Biochemist: The target is a DUF1353 domain-containing protein from Campylobacter, and the binder is a 63-residue minibinder. The surface it covers is mostly helical and greasy, built from isoleucine, leucine, methionine, phenylalanine and valine, with a few asparagines and one arginine among them. These are the sequences.
Target: MFVSDLIVSPMVGTRGTFRLKEDLIYKDIIVPKGFVYDGASIPSILTNMLPRFGYKYDRASCLHDWLYAATNTHNYNRKECDKLFYEAMISDKVNKNLAKLMYLAVRVFGSKYYGGDIVIKD
Starting binder: DLDEDAREFLRALLQVFKEMKKEIEDKEEFRSNARIFRDELKEIFGHYEEFDEFSEEFEELLQ

Predicted complex (target, then binder):
Amino acid sequence: MFVSDLIVSPMVGTRGTFRLKEDLIYKDIIVPKGFVYDGASIPSILTNMLPRFGYKYDRASCLHDWLYAATNTHNYNRKECDKLFYEAMISDKVNKNLAKLMYLAVRVFGSKYYGGDIVIKD
Amino acid sequence: DLDEDAREFLRALLQVFKEMKKEIEDKEEFRSNARIFRDELKEIFGHYEEFDEFSEEFEELLQ
Repeated sequence: MFVSDLIVSPMVGTRGTFRLKEDLIYKDIIVPKGFVYDGASIPSILTNMLPRFGYKYDRASCLHDWLYAATNTHNYNRKECDKLFYEAMISDKVNKNLAKLMYLAVRVFGSKYYGGDIVIKD
Repeated sequence: DLDEDAREFLRALLQVFKEMKKEIEDKEEFRSNARIFRDELKEIFGHYEEFDEFSEEFEELLQ
């Protein structure tokens, strides 16, 4: 369960890149203030088509990018990160079929993004 | 062969698009966007026979 809101600002001069303005907290996982992310762990083929579902997955998307980037801060393998993504979407009341689709998308397409670089404000 | 996760992804996609079709007022815009999306999927999965079955079901959905 998330215990904080998603509070972000767009990065100047970019499209779709955001900076987290307050810690995002899901259960015992803390995504720190300053984290820069663009949702790249989620395939753009889906995000281009799915705006019509109301964007309830935005917090889970930030969490998922963090889990994929910050692999030295936790002991979750990629599948466990993807399951946390699904749980977070269900907790935020994302449509069940959409949450399942998003989970499967990161299972199928996500491996190239796992273990990326963390960017926190310099 | 298409792996099980990719097969389940295509099934889940059909279900989501069925739900979108019910919600969308402009059916022609929906069909146009959906066909573009299927063409993108064809670039990824088009070499698998299982994609032909998906493509047929997807086109039926767009009728």

Structural biologist: Two stretches of the target matter, roughly Ser44 to Phe53 and Asn95 to Phe109. The binder lays two helices across them. Bear in mind that both the structures and the verdicts are a prediction model's reading of the interface; nothing here is a laboratory measurement.

Biochemist: First, asparagine 33 to leucine. Asn33 is on the binder's second helix, against the target's Met49. True or false: with this replacement, the binder no longer binds the target as well as the best design so far, which is the starting one?

Structural biologist: False; it is predicted to bind better. Leu33 packs against the target's Asn48 as well as Met49. The binder's Val16 and Met20 also reach Met49, though Gln15 and Glu19 give up their packing on Asn97. Probably a greasy side chain suits the methionine better than a polar amide does. Leu33 is carried forward.

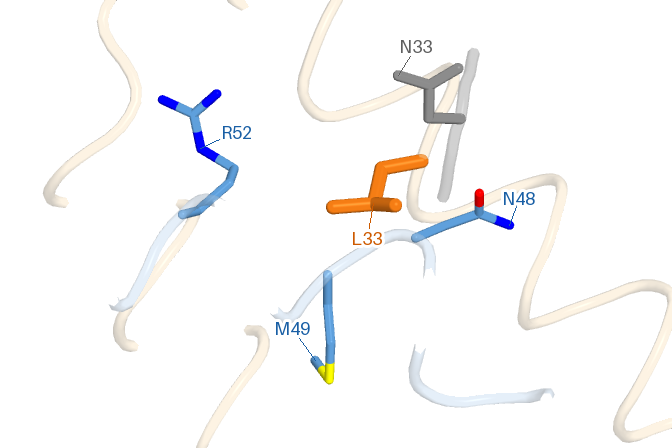
Asparagine 33 to leucine, old side chain gray and new one orange, with the target's Asn48, Met49 and Arg52 in blue. Only one of the repeated predictions is pictured each time, with dashes for its possible hydrogen bonds; the text counts only contacts that most of the models share.

Biochemist: Next, two replacements on the first helix: alanine 6 to tyrosine and phenylalanine 9 to isoleucine. Would the pair disrupt binding to the target?

Structural biologist: Yes, predicted binding is weakened, so neither is kept. Phe9 had been packing on the target's Leu101, Leu104, Ala105, Val108 and Phe109; Ile9 only grazes Val108, and Tyr6 finds no lasting partner. The binder also shifts. It gains salt bridges from Asp1 to Arg78 and from Glu4 to Lys79 and Arg107, but Glu8, Ala12 and Leu13 lose their leucine contacts. Isoleucine is perhaps too small to replace the ring, though the pair can't be separated.

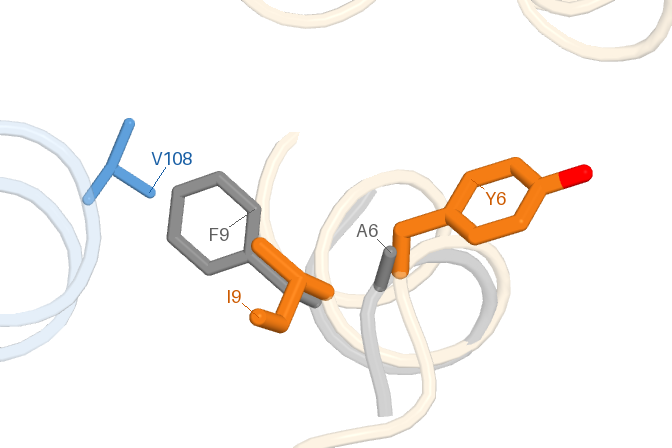
Alanine 6 to tyrosine and phenylalanine 9 to isoleucine, with the old binder laid onto the new pose and the target's Val108 drawn.

Biochemist: Now phenylalanine 9 to methionine with leucine 13 to tyrosine. Leu13 sits one turn along from Phe9 and touches the target's Leu101. Is the combination favourable or unfavourable for binding?

Structural biologist: Unfavourable, and by a large margin in the predictions. The model can't settle on a way to dock this variant, so there are no new contacts to compare. Methionine is greasy but has no aromatic ring, and tyrosine brings bulk and a hydroxyl; either could be at fault. The best design so far stays as it was.

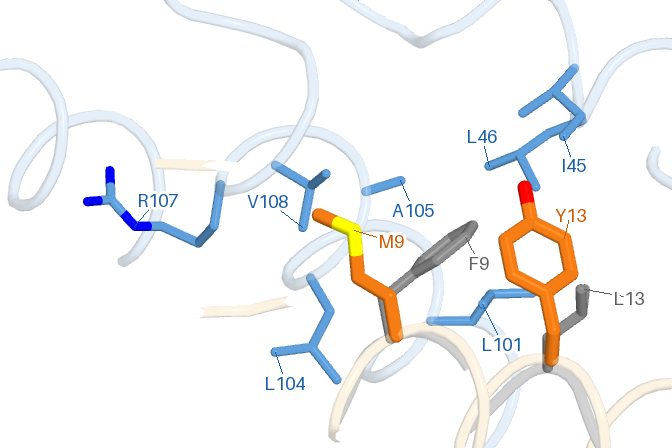
Phenylalanine 9 to methionine and leucine 13 to tyrosine, the variant laid onto the earlier design's pose, with the target's Ile45, Leu46, Leu101, Leu104, Ala105, Arg107 and Val108.

Biochemist: Then glutamine 15 to valine on helix 1, with phenylalanine 37 to isoleucine on helix 2. Gln15 grazes the target's Asn97, while Phe37 packs on Ile45, Leu46 and Met49. Is this variant a stronger or weaker binder than the best design so far?

Structural biologist: Stronger, according to the model, and both replacements are carried forward. Val15 now packs properly on Asn97. Ile37 keeps only Ile45, so the gain doesn't come from a higher tally of contacts there. Valine's compact, greasy shape may sit better than glutamine, but the two changes came together and can't be credited separately.

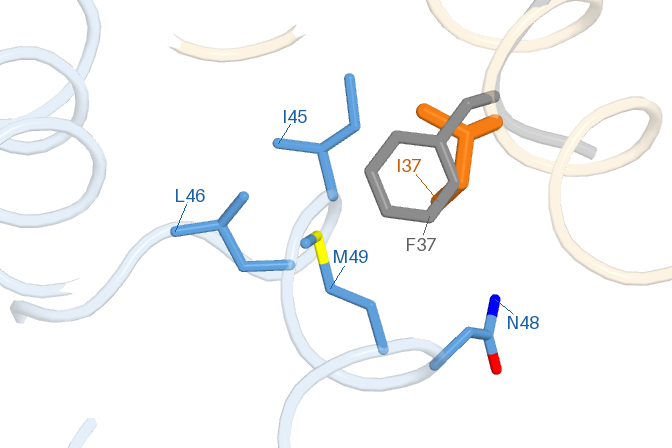
Phenylalanine 37 to isoleucine, with the target's Ile45, Leu46, Asn48 and Met49.

Biochemist: Staying on helix 1: valine 16 to phenylalanine and glutamate 19 to threonine. Val16 touches the target's Met49, Phe53, Asn97 and Leu101, and Glu19 hydrogen-bonds to Asn95. Real talk, is this pair bad news for binding?

Structural biologist: Yes, predicted binding suffers badly, and the pair is dropped. Phe16 holds all of Val16's contacts and adds Leu98. Thr19, however, loses the hydrogen bond and merely brushes Asn97, while Val15 loses Asn97 and Met20 loses Met49. One reading is that the bulkier ring crowds its neighbours, but the missing hydrogen bond could matter just as much.

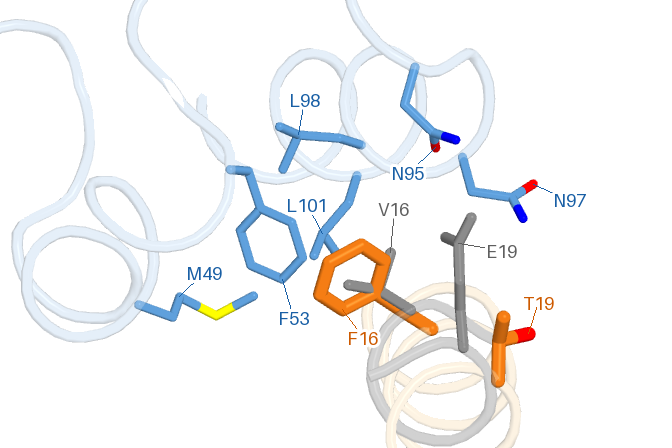
Valine 16 to phenylalanine and glutamate 19 to threonine, with the target's Met49, Phe53, Asn95, Asn97, Leu98 and Leu101.

Biochemist: Glutamate 29 to aspartate, alone. Glu29 opens helix 2 and forms a salt bridge with the target's Arg52. True or false: the binder no longer binds as well as the best design so far?

Structural biologist: False; it is predicted to bind about equally well. Asp29 has the same charge on a shorter side chain, and it only skims Arg52, with no salt bridge. That suggests this salt bridge adds little to the prediction. With no gain, Glu29 stays.

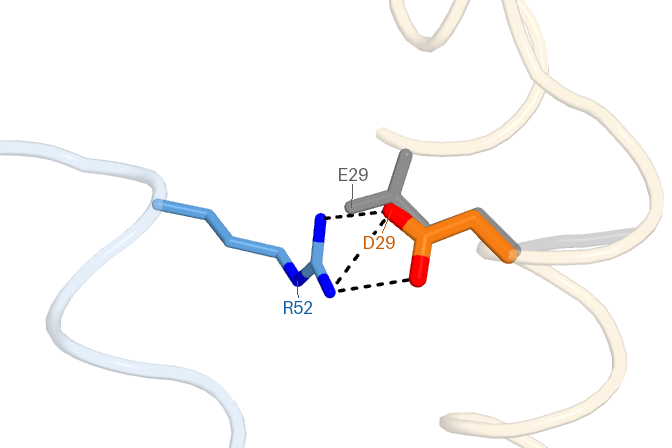
Glutamate 29 to aspartate, with the target's Arg52.

Biochemist: Isoleucine 24 to valine, in the loop beside the target's Arg52, together with isoleucine 44 to threonine, on helix 2 against the target's Phe109. Would these disrupt binding?

Structural biologist: Yes, the model expects weaker binding, and both are left behind. Val24 hardly meets Arg52, and Thr44 hardly meets Phe109. Both side chains are smaller, and threonine is also more polar, which probably suits a phenylalanine poorly. How the loss divides between them is unknown.

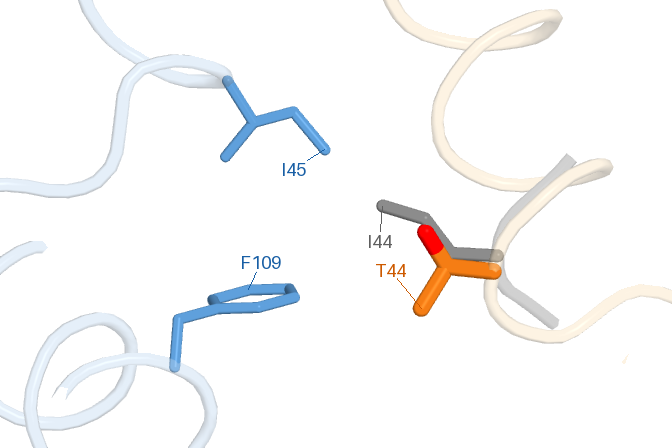
Isoleucine 44 to threonine, with the target's Ile45 and Phe109.

Biochemist: Alanine 6 to proline on helix 1, with leucine 33 to phenylalanine on helix 2. Ala6 only grazes the target's Val108; Leu33 packs on Asn48 and Met49. Favourable or unfavourable?

Structural biologist: Unfavourable, with a steep predicted drop. No dependable docked arrangement comes out, so the contacts can't explain it. Proline tends to disturb helices, which makes it a plausible suspect, but phenylalanine 33 isn't cleared. The best design so far is unchanged.

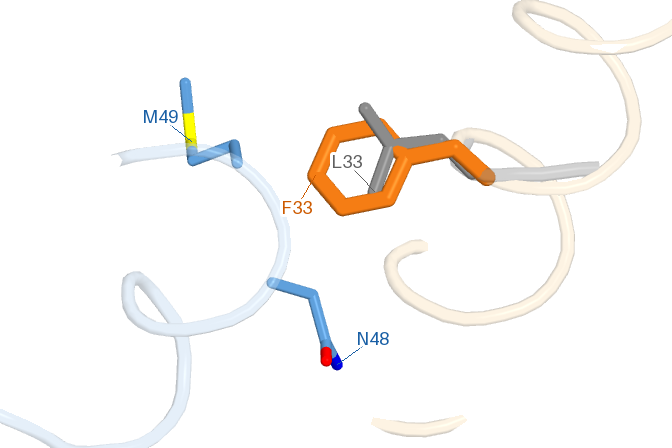
Leucine 33 to phenylalanine, the variant laid onto the earlier design's pose, with the target's Asn48 and Met49.

Biochemist: Phenylalanine 9 to tyrosine, which adds just a hydroxyl, and methionine 20 to isoleucine. Met20 is on helix 1, against the target's Met49 and Phe53. Is this variant a stronger or weaker binder?

Structural biologist: Much weaker, by the model's estimate, so neither is adopted. The contacts don't show why: Tyr9 touches the same five target residues as Phe9, Ile20 keeps both of its partners, and Leu13 even gains Met49. A polar hydroxyl among greasy residues might be costly, but that is a guess, and isoleucine 20 could share the blame.

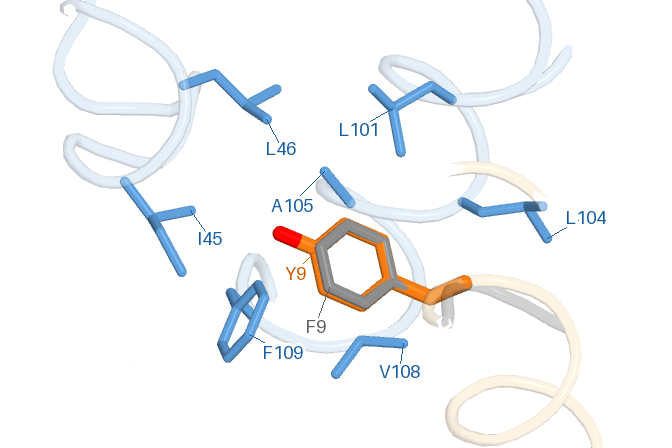
Phenylalanine 9 to tyrosine, with the target's Ile45, Leu46, Leu101, Leu104, Ala105, Val108 and Phe109.

Biochemist: Phenylalanine 17 to tyrosine, on helix 1 against the target's Met49, plus phenylalanine 45 to valine, on helix 2 against Phe109. Real talk, is that bad news for binding?

Structural biologist: Yes, very bad news in the predictions, and the pair is set aside. Tyr17 still packs on Met49 and Val45 still packs on Phe109. Leu2 gains Val108 and Leu13 gains Met49, while Ile37 loses Ile45. That one loss hardly accounts for so large a fall. Valine offers Phe109 less surface than a ring does, which may contribute.

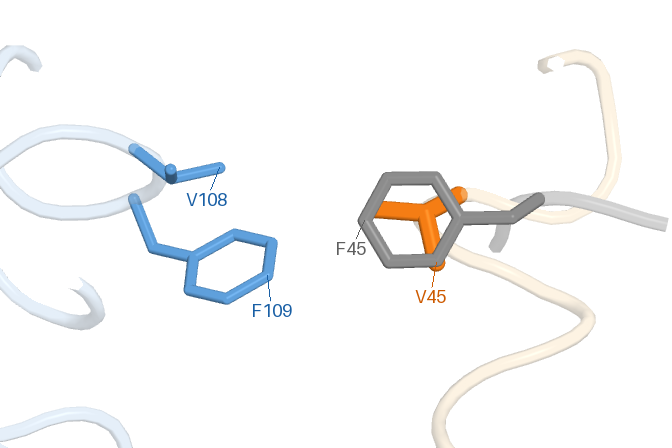
Phenylalanine 45 to valine, with the target's Val108 and Phe109.

Biochemist: Phenylalanine 17 to histidine, with leucine 41 to phenylalanine. Leu41 is on helix 2, touching the target's Ile45. True or false: the binder no longer binds as well as the best design so far?

Structural biologist: True, it is predicted to bind less well, and the design reverts. Phe41 actually reaches further, to Ile45, Leu46 and Phe109, and Phe9 picks up Leu46. His17 stays on Met49, while Leu33 loses Asn48. More contacts haven't helped; a polar histidine against methionine may be part of the reason.

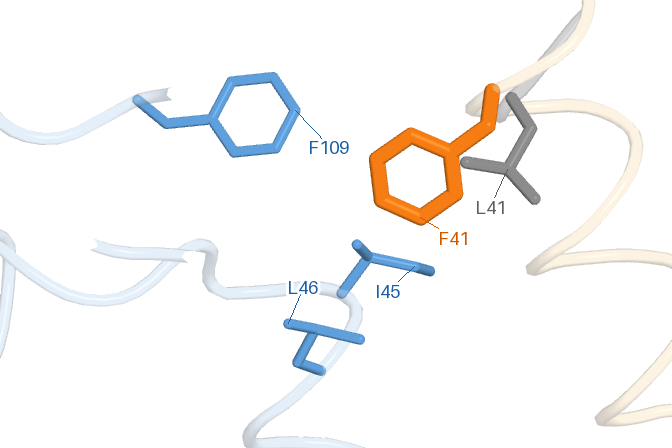
Leucine 41 to phenylalanine, with the target's Ile45, Leu46 and Phe109.

Biochemist: Phenylalanine 9 to histidine, on its own this time. Would it disrupt binding?

Structural biologist: Yes, severely, as the model sees it. The variant has no trustworthy docked position, so its contacts can't be read. Because nothing else changes, the loss belongs to this position. Histidine is aromatic but polar, probably a poor match for the leucines, alanine, valine and phenylalanine around Phe9. Phe9 stays.

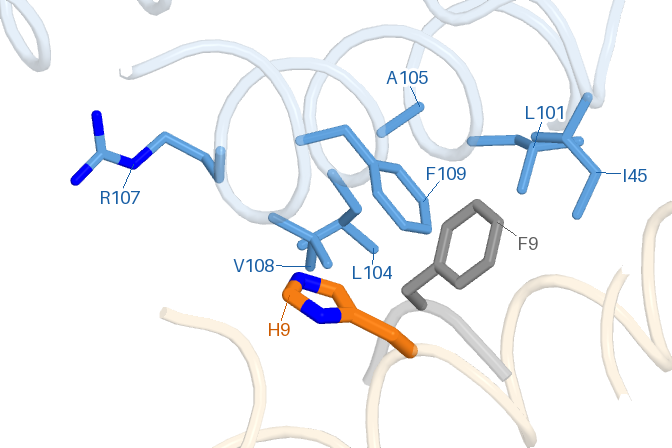
Phenylalanine 9 to histidine, the variant laid onto the earlier design's pose, with the target's Ile45, Leu101, Leu104, Ala105, Arg107, Val108 and Phe109.

Biochemist: Back to helix 2: leucine 33 to serine, alone. Favourable or unfavourable?

Structural biologist: Unfavourable; the prediction is plainly worse. Ser33 keeps Met49 but drops Asn48, and Val16 loses Met49 as well. Serine is small and polar, so it likely gives the methionine too little greasy surface. Leu33 remains.

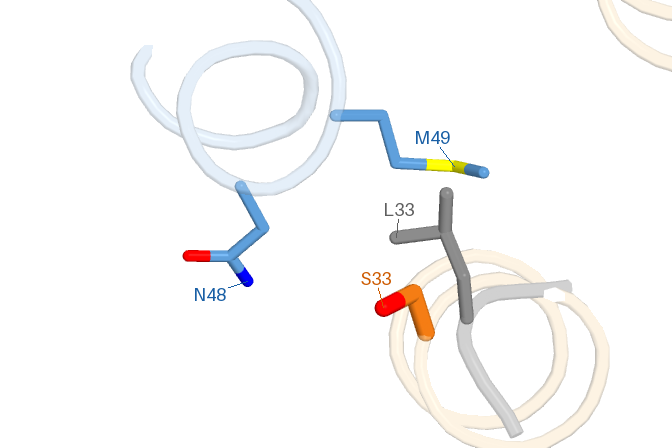
Leucine 33 to serine, with the target's Asn48 and Met49.

Biochemist: Glutamate 8 to valine, on helix 1 beside the target's Leu104, and glutamate 29 to glutamine. Stronger or weaker than the best design so far?

Structural biologist: Far weaker, the model predicts, and both glutamates stay. Val8 still packs on Leu104, but Gln29, having no charge, loses the salt bridge and all steady contact with Arg52. The lost charge may matter, yet aspartate 29 also lost the salt bridge without harm, so the cause remains open.

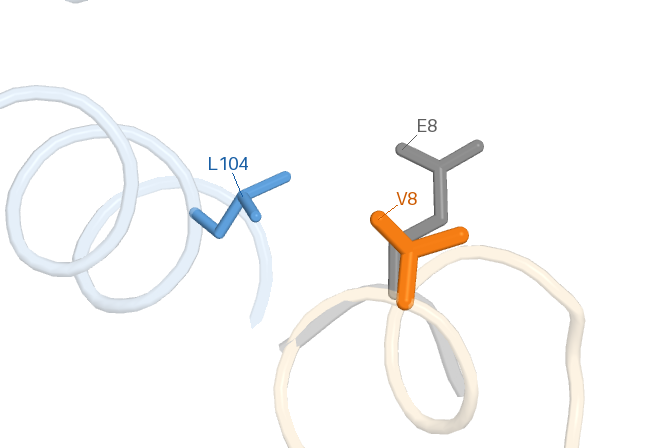
Glutamate 8 to valine, with the target's Leu104.

Biochemist: Leucine 33 to glutamate puts a charge where leucine packs on Asn48 and Met49. Real talk, bad news for binding?

Structural biologist: Neutral news: predicted binding is about level, so Leu33 is kept. Glu33 loses Asn48 but holds Met49 and forms a salt bridge with the target's Arg52. Phe30 gains Met49 as Val16 loses it. The opposite charges probably make up for the lost greasy packing.

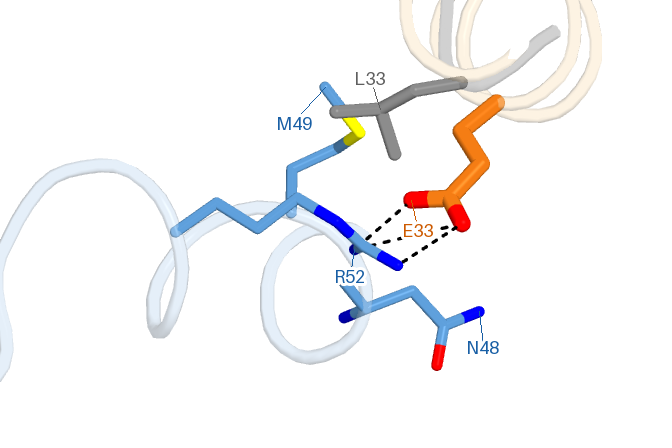
Leucine 33 to glutamate, with the target's Asn48, Met49 and Arg52.

Biochemist: Finally, phenylalanine 17 to leucine, alone, at the helix 1 position facing Met49. True or false: the binder no longer binds as well as the best design so far?

Structural biologist: False; it is predicted to bind better, and Leu17 is carried forward. Leu17 itself only skims Met49, but Leu13 now packs there, while Ile37 loses Ile45. Perhaps the smaller side chain makes room for Leu13.

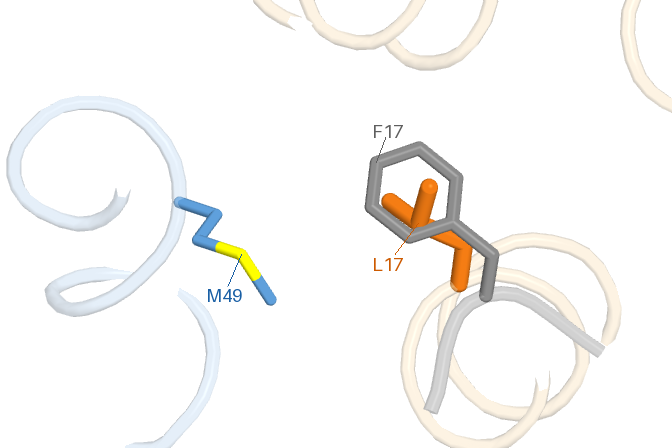
Phenylalanine 17 to leucine, with the target's Met49.

Biochemist: So which design stands at the end?

Structural biologist: The one with Val15, Leu17, Leu33 and Ile37, predicted to be far better than the starting binder.
Final binder: DLDEDAREFLRALLVVLKEMKKEIEDKEEFRSLARIIRDELKEIFGHYEEFDEFSEEFEELLQ

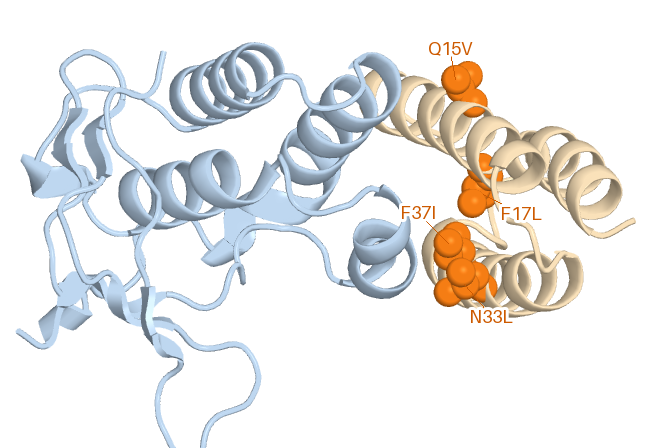
The whole final complex, target pale blue and binder pale orange, with the side chains that differ from the start as orange spheres.

Biochemist: What does this target want from a binder?

Structural biologist: Above all, the predictions favor phenylalanine at 9, set among Leu101, Leu104, Ala105 and Phe109. Histidine alone fails there, and isoleucine, methionine and tyrosine all sit in losing pairs. Around Met49, leucine is favored at 17 and 33. Position 33 also tolerates glutamate, which can reach Arg52, but not serine. Valine 15 and isoleucine 37 are favored as a pair.

Biochemist: And what should be avoided?

Structural biologist: Shrinking isoleucines 24 and 44 together, or changing Val16 and Glu19 together, though neither pair shows which member matters. At 29, keep an acid near Arg52: aspartate is tolerated, while glutamine appears only in a losing pair. And don't judge by contacts alone, since several variants kept or gained them and were still predicted to bind worse.